User: The target is a DUF306 domain-containing protein from Roseobacter: MAHPIKHAMAATLLALGGAAQAEMLPGSEWEPTKMQAQPFESARDVFIRFEQDGRYFGNGGCNSIRGRFVTNGDAILLGPAAATMMACPEEIMQQEFGFLQTLDSVRQFDRSGTELTLSDAAARVVMRLRQRDWD

The starting minibinder is: QEDIDLWYFIFNFPSLSSADSPAYKAFMKEFLEEKYKVKTEEEFDKLHEKMQDFILKLFAEELKKQ

Folding the sequences together gives this model.
Amino acid sequence: MAHPIKHAMAATLLALGGAAQAEMLPGSEWEPTKMQAQPFESARDVFIRFEQDGRYFGNGGCNSIRGRFVTNGDAILLGPAAATMMACPEEIMQQEFGFLQTLDSVRQFDRSGTELTLSDAAARVVMRLRQRDWD
Amino acid sequence: QEDIDLWYFIFNFPSLSSADSPAYKAFMKEFLEEKYKVKTEEEFDKLHEKMQDFILKLFAEELKKQ
Repeated sequence: MAHPIKHAMAATLLALGGAAQAEMLPGSEWEPTKMQAQPFESARDVFIRFEQDGRYFGNGGCNSIRGRFVTNGDAILLGPAAATMMACPEEIMQQEFGFLQTLDSVRQFDRSGTELTLSDAAARVVMRLRQRDWD
Repeated sequence: QEDIDLWYFIFNFPSLSSADSPAYKAFMKEFLEEKYKVKTEEEFDKLHEKMQDFILKLFAEELKKQ
């Protein structure tokens, strides 16, 4: 029965999802849904992925970005990003610049399941993201 | 041709409130000159690693207490 494991694991999946994986950043990929208290809407692929080796990569809507990150508890620091230098329409470039500036200000994170909240040094929320790497 | 879509913009500075700090000034002086000496993607990647290592180590103690 292909789904008895799924039903037993559905109850256990809630426990698994709540325990170990819900609190880890490495191995997860995120797209912004809010930035600077405003809904974040983009026709472009905007995301950040945190990898197991302490590196991140993503895209700000036009340019690829990459760098390293470190965490200590709920504290996080992203190292200086390297980004490609392609040109796109102004609205996309402004959104990308805002995304990169916001990432520079991040000092704290809080992951709850498929939702990630990033905050600055004053504990003010600067970005909310939803997990996208299900597949 | 050295100017391709692999040119990178380094964008993650220490806090702007620290822009006049000796640490920030030392970072900019150390790495701004090296940036202009980069001719290949491999050299850029190595410089980028050094910049990241410098920044992350410099502020690692602030992460500890936040």

How does it sit?

Advisor: The structures, and every verdict on stronger, weaker or unchanged binding, are computed rather than measured. The binder's strand, Y8 to F11, lies along target A81 to M85, with a backbone hydrogen bond from F11 to A81. Its second helix crosses target P80, R68, V70 and L77, while binder D45 and E49 form salt bridges with target R66 and R55.

User: What is the net effect of M51L on binding?

Advisor: A predicted gain. M51, on the binder's second helix, only grazes target P80, whereas leucine packs against it. The branched, less flexible side chain probably suits the proline ring better. Binder N12 loses contact with target D104, but this becomes the working design.

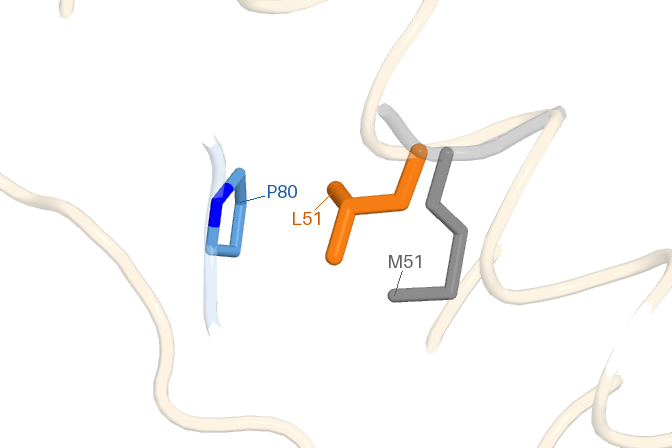
M51L beside target P80, with the old side chain gray, the new one orange and target residues blue. The close-ups each come from a single predicted structure, whose polar contacts are dashed; the text goes by what most predictions agree on, which may be fewer bonds.

User: True or false: W7K, P14K and L56I together change binding very little.

Advisor: False; predicted binding improves, and all three are kept. Loop position 7 skims target A83 to M85 with either residue. K14 comes just within reach of target D104, an opposite charge, while helical I56 keeps target R68 and V70 but gives up L77. No one substitution can be credited.

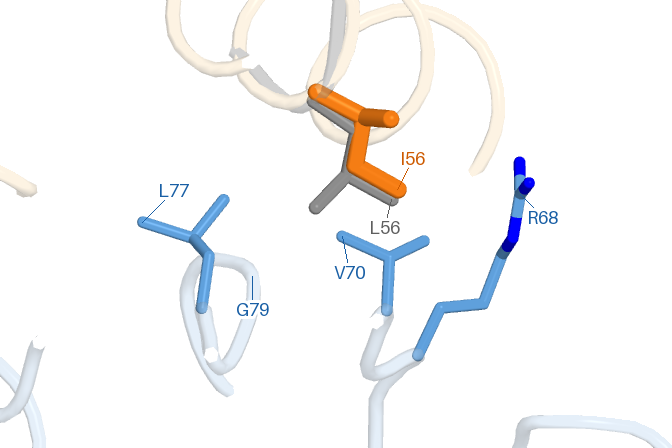
L56I with target R68, V70, L77 and G79.

User: Does Y8W with F13Y damage binding?

Advisor: It does, severely, in the prediction, and no reliable pose emerges. In the working design, strand residue Y8 rests on target R66 and A83, and loop residue F13 on target L77, P80 and D104. The larger indole or the added hydroxyl may fit poorly.

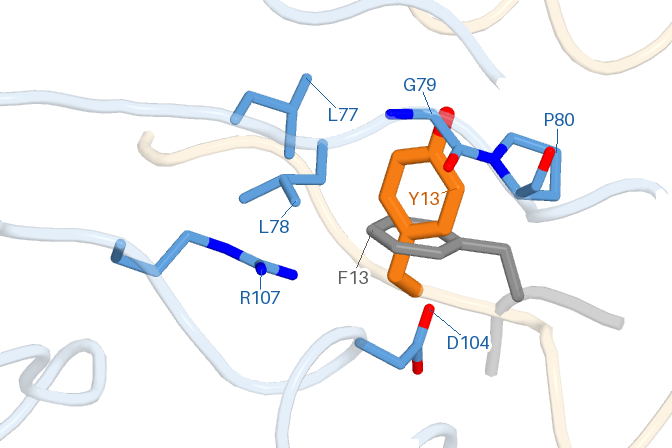
F13Y with target L77 to P80, D104 and R107.

User: What is the net effect of K7R, S15F and I56T?

Advisor: A large predicted loss. Loop residue S15 hydrogen-bonds to target D104; phenylalanine cannot, and merely brushes target R107. The smaller T56 retains target V70 but loses R68, and R7 stays peripheral. Binder H48 and Q52 gain contacts, evidently too little to compensate.

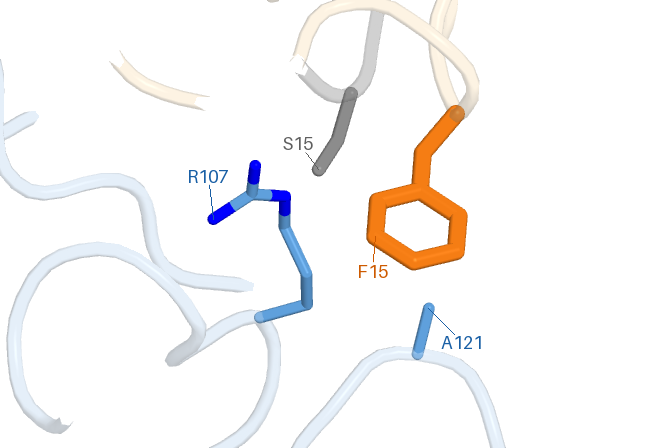
S15F with target R107 and A121, the old binder overlaid on the new pose.

User: True or false: E2F, E49I and L51I leave binding much the same.

Advisor: False; predicted binding falls sharply, with no trustworthy placement. Isoleucine cannot make the salt bridges from binder E49 to target R55 and R68, a plausible cause. I51 also reshapes the side chain facing target P80, while loop residue E2 has no lasting contact to lose.

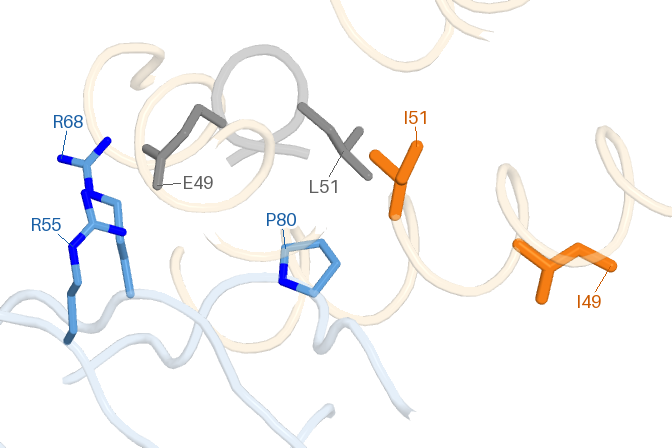
E49I and L51I with target R55, R68 and P80, overlaid on the earlier pose.

User: Assess whether S15E, D53Y and I56N harm binding.

Advisor: They do; predicted binding suffers greatly, and the pose is uncertain. S15E puts an acid where serine bonds to acidic target D104, D53Y removes a salt bridge to target R68, and I56N makes the contact with target V70 polar. Any could contribute.

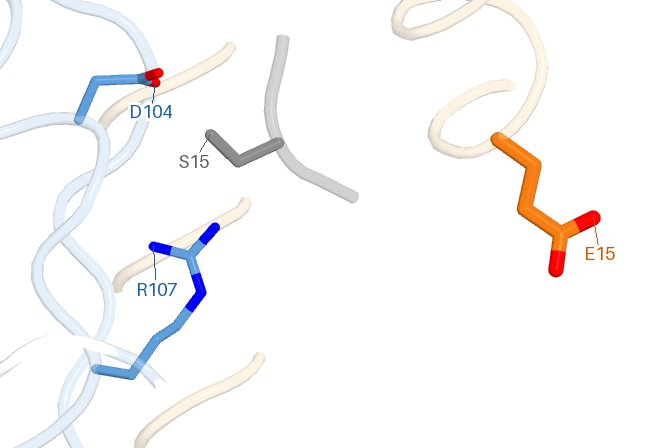
S15E with target D104 and R107, overlaid on the earlier pose.

User: On balance, what do F11M and F13Y do?

Advisor: They bring a steep predicted loss, without a dependable pose. Besides its backbone bond, binder F11 packs against F97, L100 and Q101 on a target helix. Flexible methionine may fill that site less well than a flat ring, though the accompanying F13Y prevents separate blame.

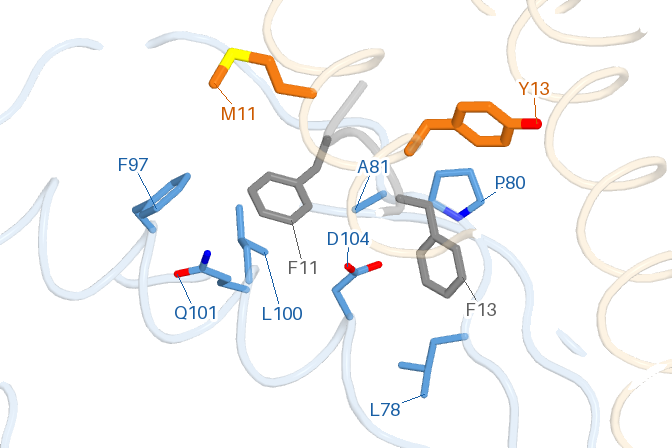
F11M and F13Y with target L78, P80, A81, F97, L100, Q101 and D104.

User: True or false: F11Y with F13R makes little difference.

Advisor: False; predicted binding deteriorates. Y11 rests on target P80, losing the target helix and the bond to A81. R13 just reaches target D104 and gives up L77 and P80, while binder F59 loses target V70 and I76. This largely nonpolar patch seems to disfavor polar groups.

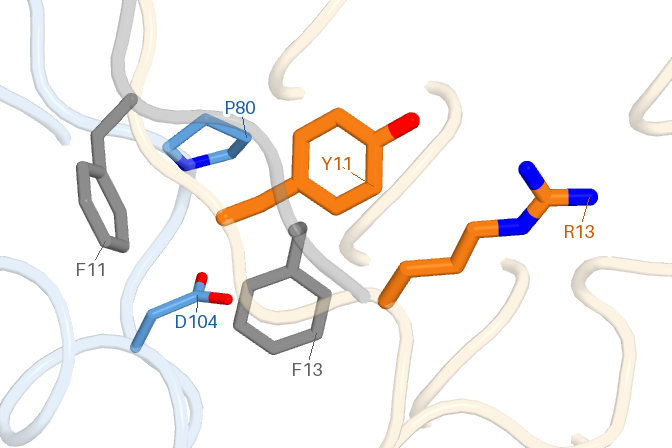
F11Y and F13R with target P80 and D104, the old binder overlaid on the new pose.

User: Is Q52E harmful?

Advisor: Yes; predicted binding drops heavily, and the mutant cannot be placed reliably. Helical Q52 packs on target G67 and R68 and hydrogen-bonds to the R68 backbone. Glutamate is similar in size but charged and unable to donate a hydrogen bond, which probably suits this stretch of backbone poorly.

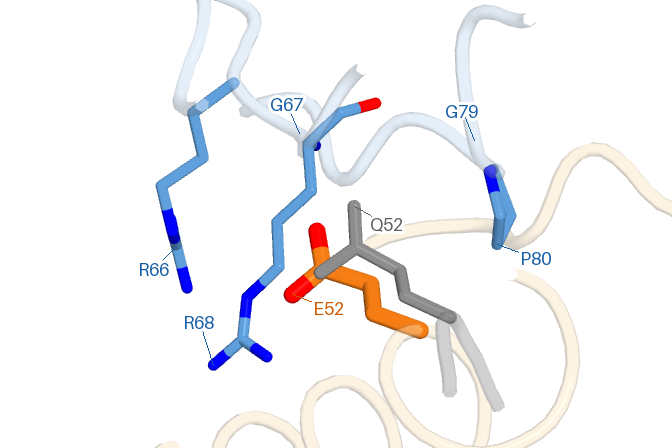
Q52E with target R66 to R68, G79 and P80.

User: What is the net result of L16E, I55F and L63N?

Advisor: A major predicted loss, with no credible pose. Loop residue L16 grazes target R107; on the helix, I55 packs on target P80, and L63 on target N72 and A75. Crowding at 55 or lost nonpolar contact at 63 could be responsible.

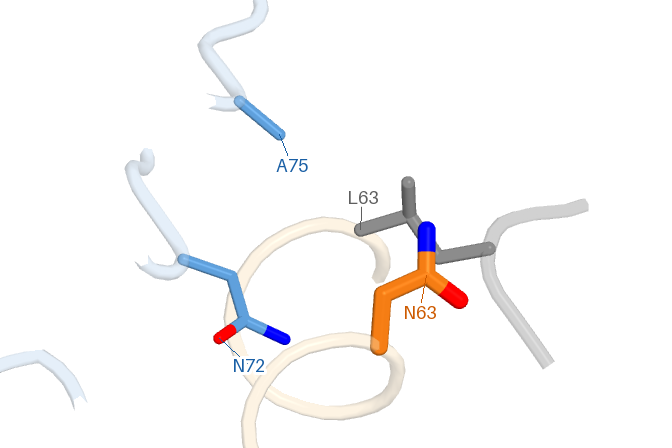
L63N with target N72 and A75, overlaid on the earlier pose.

User: True or false: F11R hardly affects binding.

Advisor: False; predicted binding is far weaker, and the pose is unresolved. This substitution isolates position 11. Arginine likely fares badly because it replaces the ring against target F97 and L100 with a charge that is costly to bury.

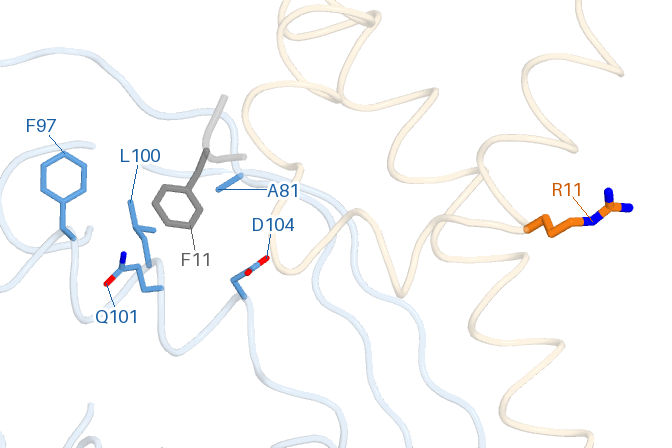
F11R with target A81, F97, L100, Q101 and D104, overlaid on the earlier pose.

User: Does F9K damage binding?

Advisor: It doesn't; predicted binding improves, and K9 joins the working design. Like phenylalanine, it makes a backbone bond to target A83 and packs on M85, so its hydrocarbon stem apparently suffices. The benefit may lie nearby: binder Y8 and F11 gain target A82 and A81 respectively, and the K14 backbone bonds to target D104.

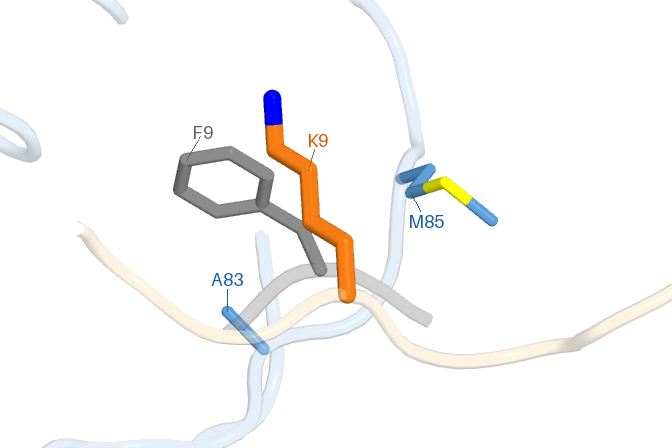
F9K with target A83 and M85.

User: What is the net effect of F13L and I56D?

Advisor: A large predicted loss, leaving the placement in doubt. Leucine removes the ring that binder F13 sets against target P80. Aspartate might attract target R68, but it is a poor substitute for I56 against nonpolar V70. Either change could be at fault.

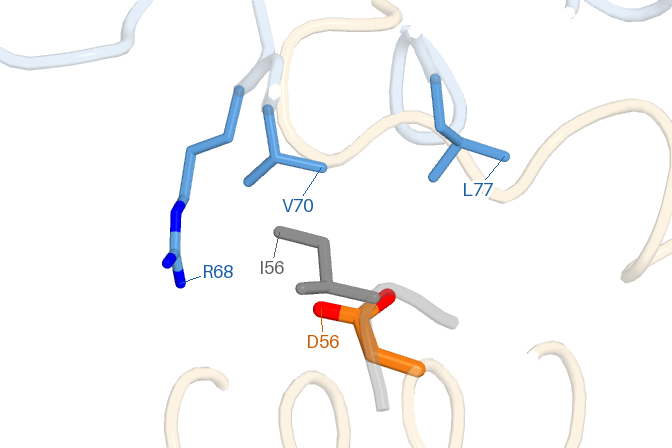
I56D with target R68, V70 and L77, overlaid on the earlier pose.

User: True or false: with K9 in place, Q52E changes binding very little.

Advisor: False; predicted binding again deteriorates badly. E52 packs on target R68 and P80 but lacks glutamine's hydrogen bonds to their backbones, and binder E49 loses its bridge to R68. Despite new contacts elsewhere, a negative charge seems unwelcome here.

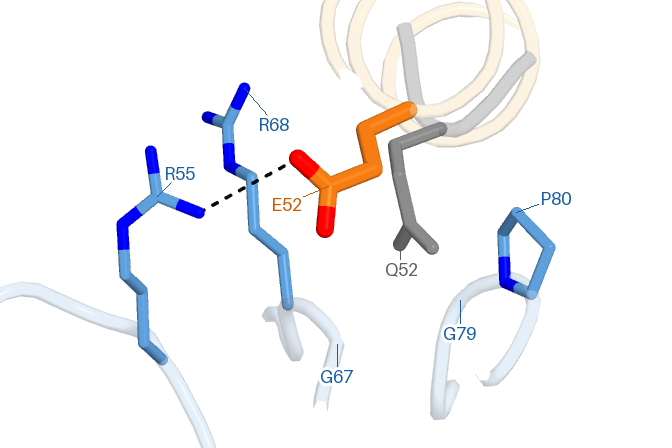
Q52E with target R55, G67, R68, G79 and P80.

User: Assess whether E49D hurts binding.

Advisor: It does, by a wide predicted margin. D49 pairs with target R66 instead of R55 and R68, and the pose shifts. Binder I55 loses target L77, and binder F59 loses V70 and I76. Charge alone appears insufficient; glutamate's extra reach probably holds the helix in register.

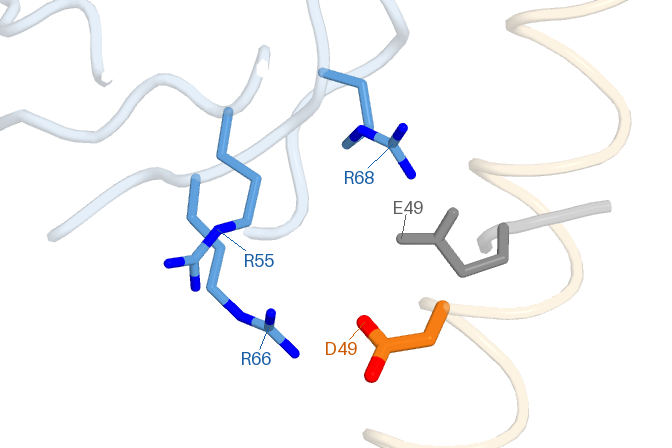
E49D with target R55, R66 and R68.

User: What is the net effect of I4M and Q52S?

Advisor: A predicted gain, so both are kept. Loop position 4 makes no stable contact either way. S52 only brushes target R68 and P80, so glutamine's hydrogen bonds are dispensable in this mutant. Binder F13 moves from target P80 onto F97 and L100, while F11 trades target A81 and Q101 packing for A83. That resettling may help, but the contacts don't reveal which substitution is responsible.

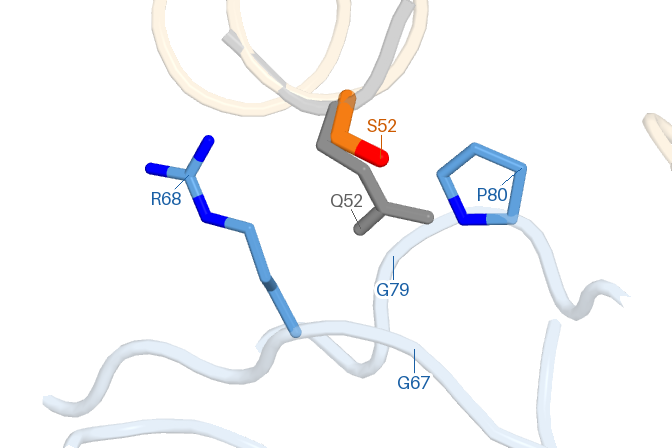
Q52S with target G67, R68, G79 and P80.

User: Which design is best overall, and what does this target want?

Advisor: That last mutant, carrying I4M, W7K, F9K, P14K, M51L, Q52S and L56I, has a confidently modelled interface and far better predicted binding than the start: QEDMDLKYKIFNFKSLSSADSPAYKAFMKEFLEEKYKVKTEEEFDKLHEKLSDFIIKLFAEELKKQ

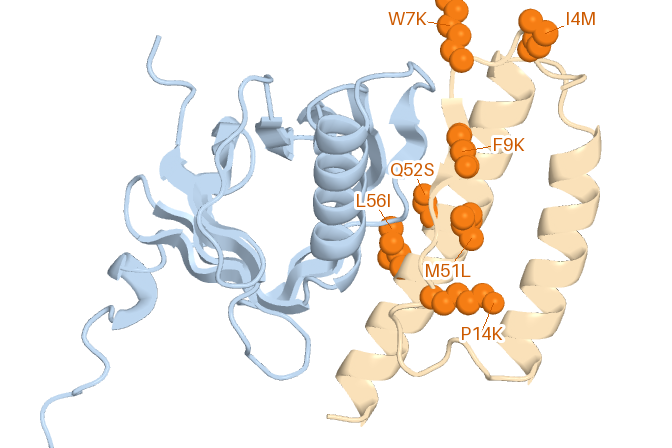
The final complex, target pale blue and binder pale orange, with side chains that differ from the start as orange spheres.

The predictions favor a binder strand whose backbone pairs with target A81 and A83, with Y8 alongside and lysine preferred to phenylalanine at 9. They favor phenylalanines at 11 and 13 against target F97 and L100, and serine at 15 for target D104.

On the binder's helix, they favor nonpolar side chains: L51 and I55 on target P80, I56 on V70, and F59 and L63 around A75. Acidic D45, E49 and D53 meet the target's arginines, and position 52 accepts neutral glutamine or serine.

The clearest things to avoid are arginine at 11, glutamate at 52 and the shorter aspartate at 49. Replacing F13 or S15, or making 56 polar, also looks unfavorable, though that evidence comes only from combined substitutions.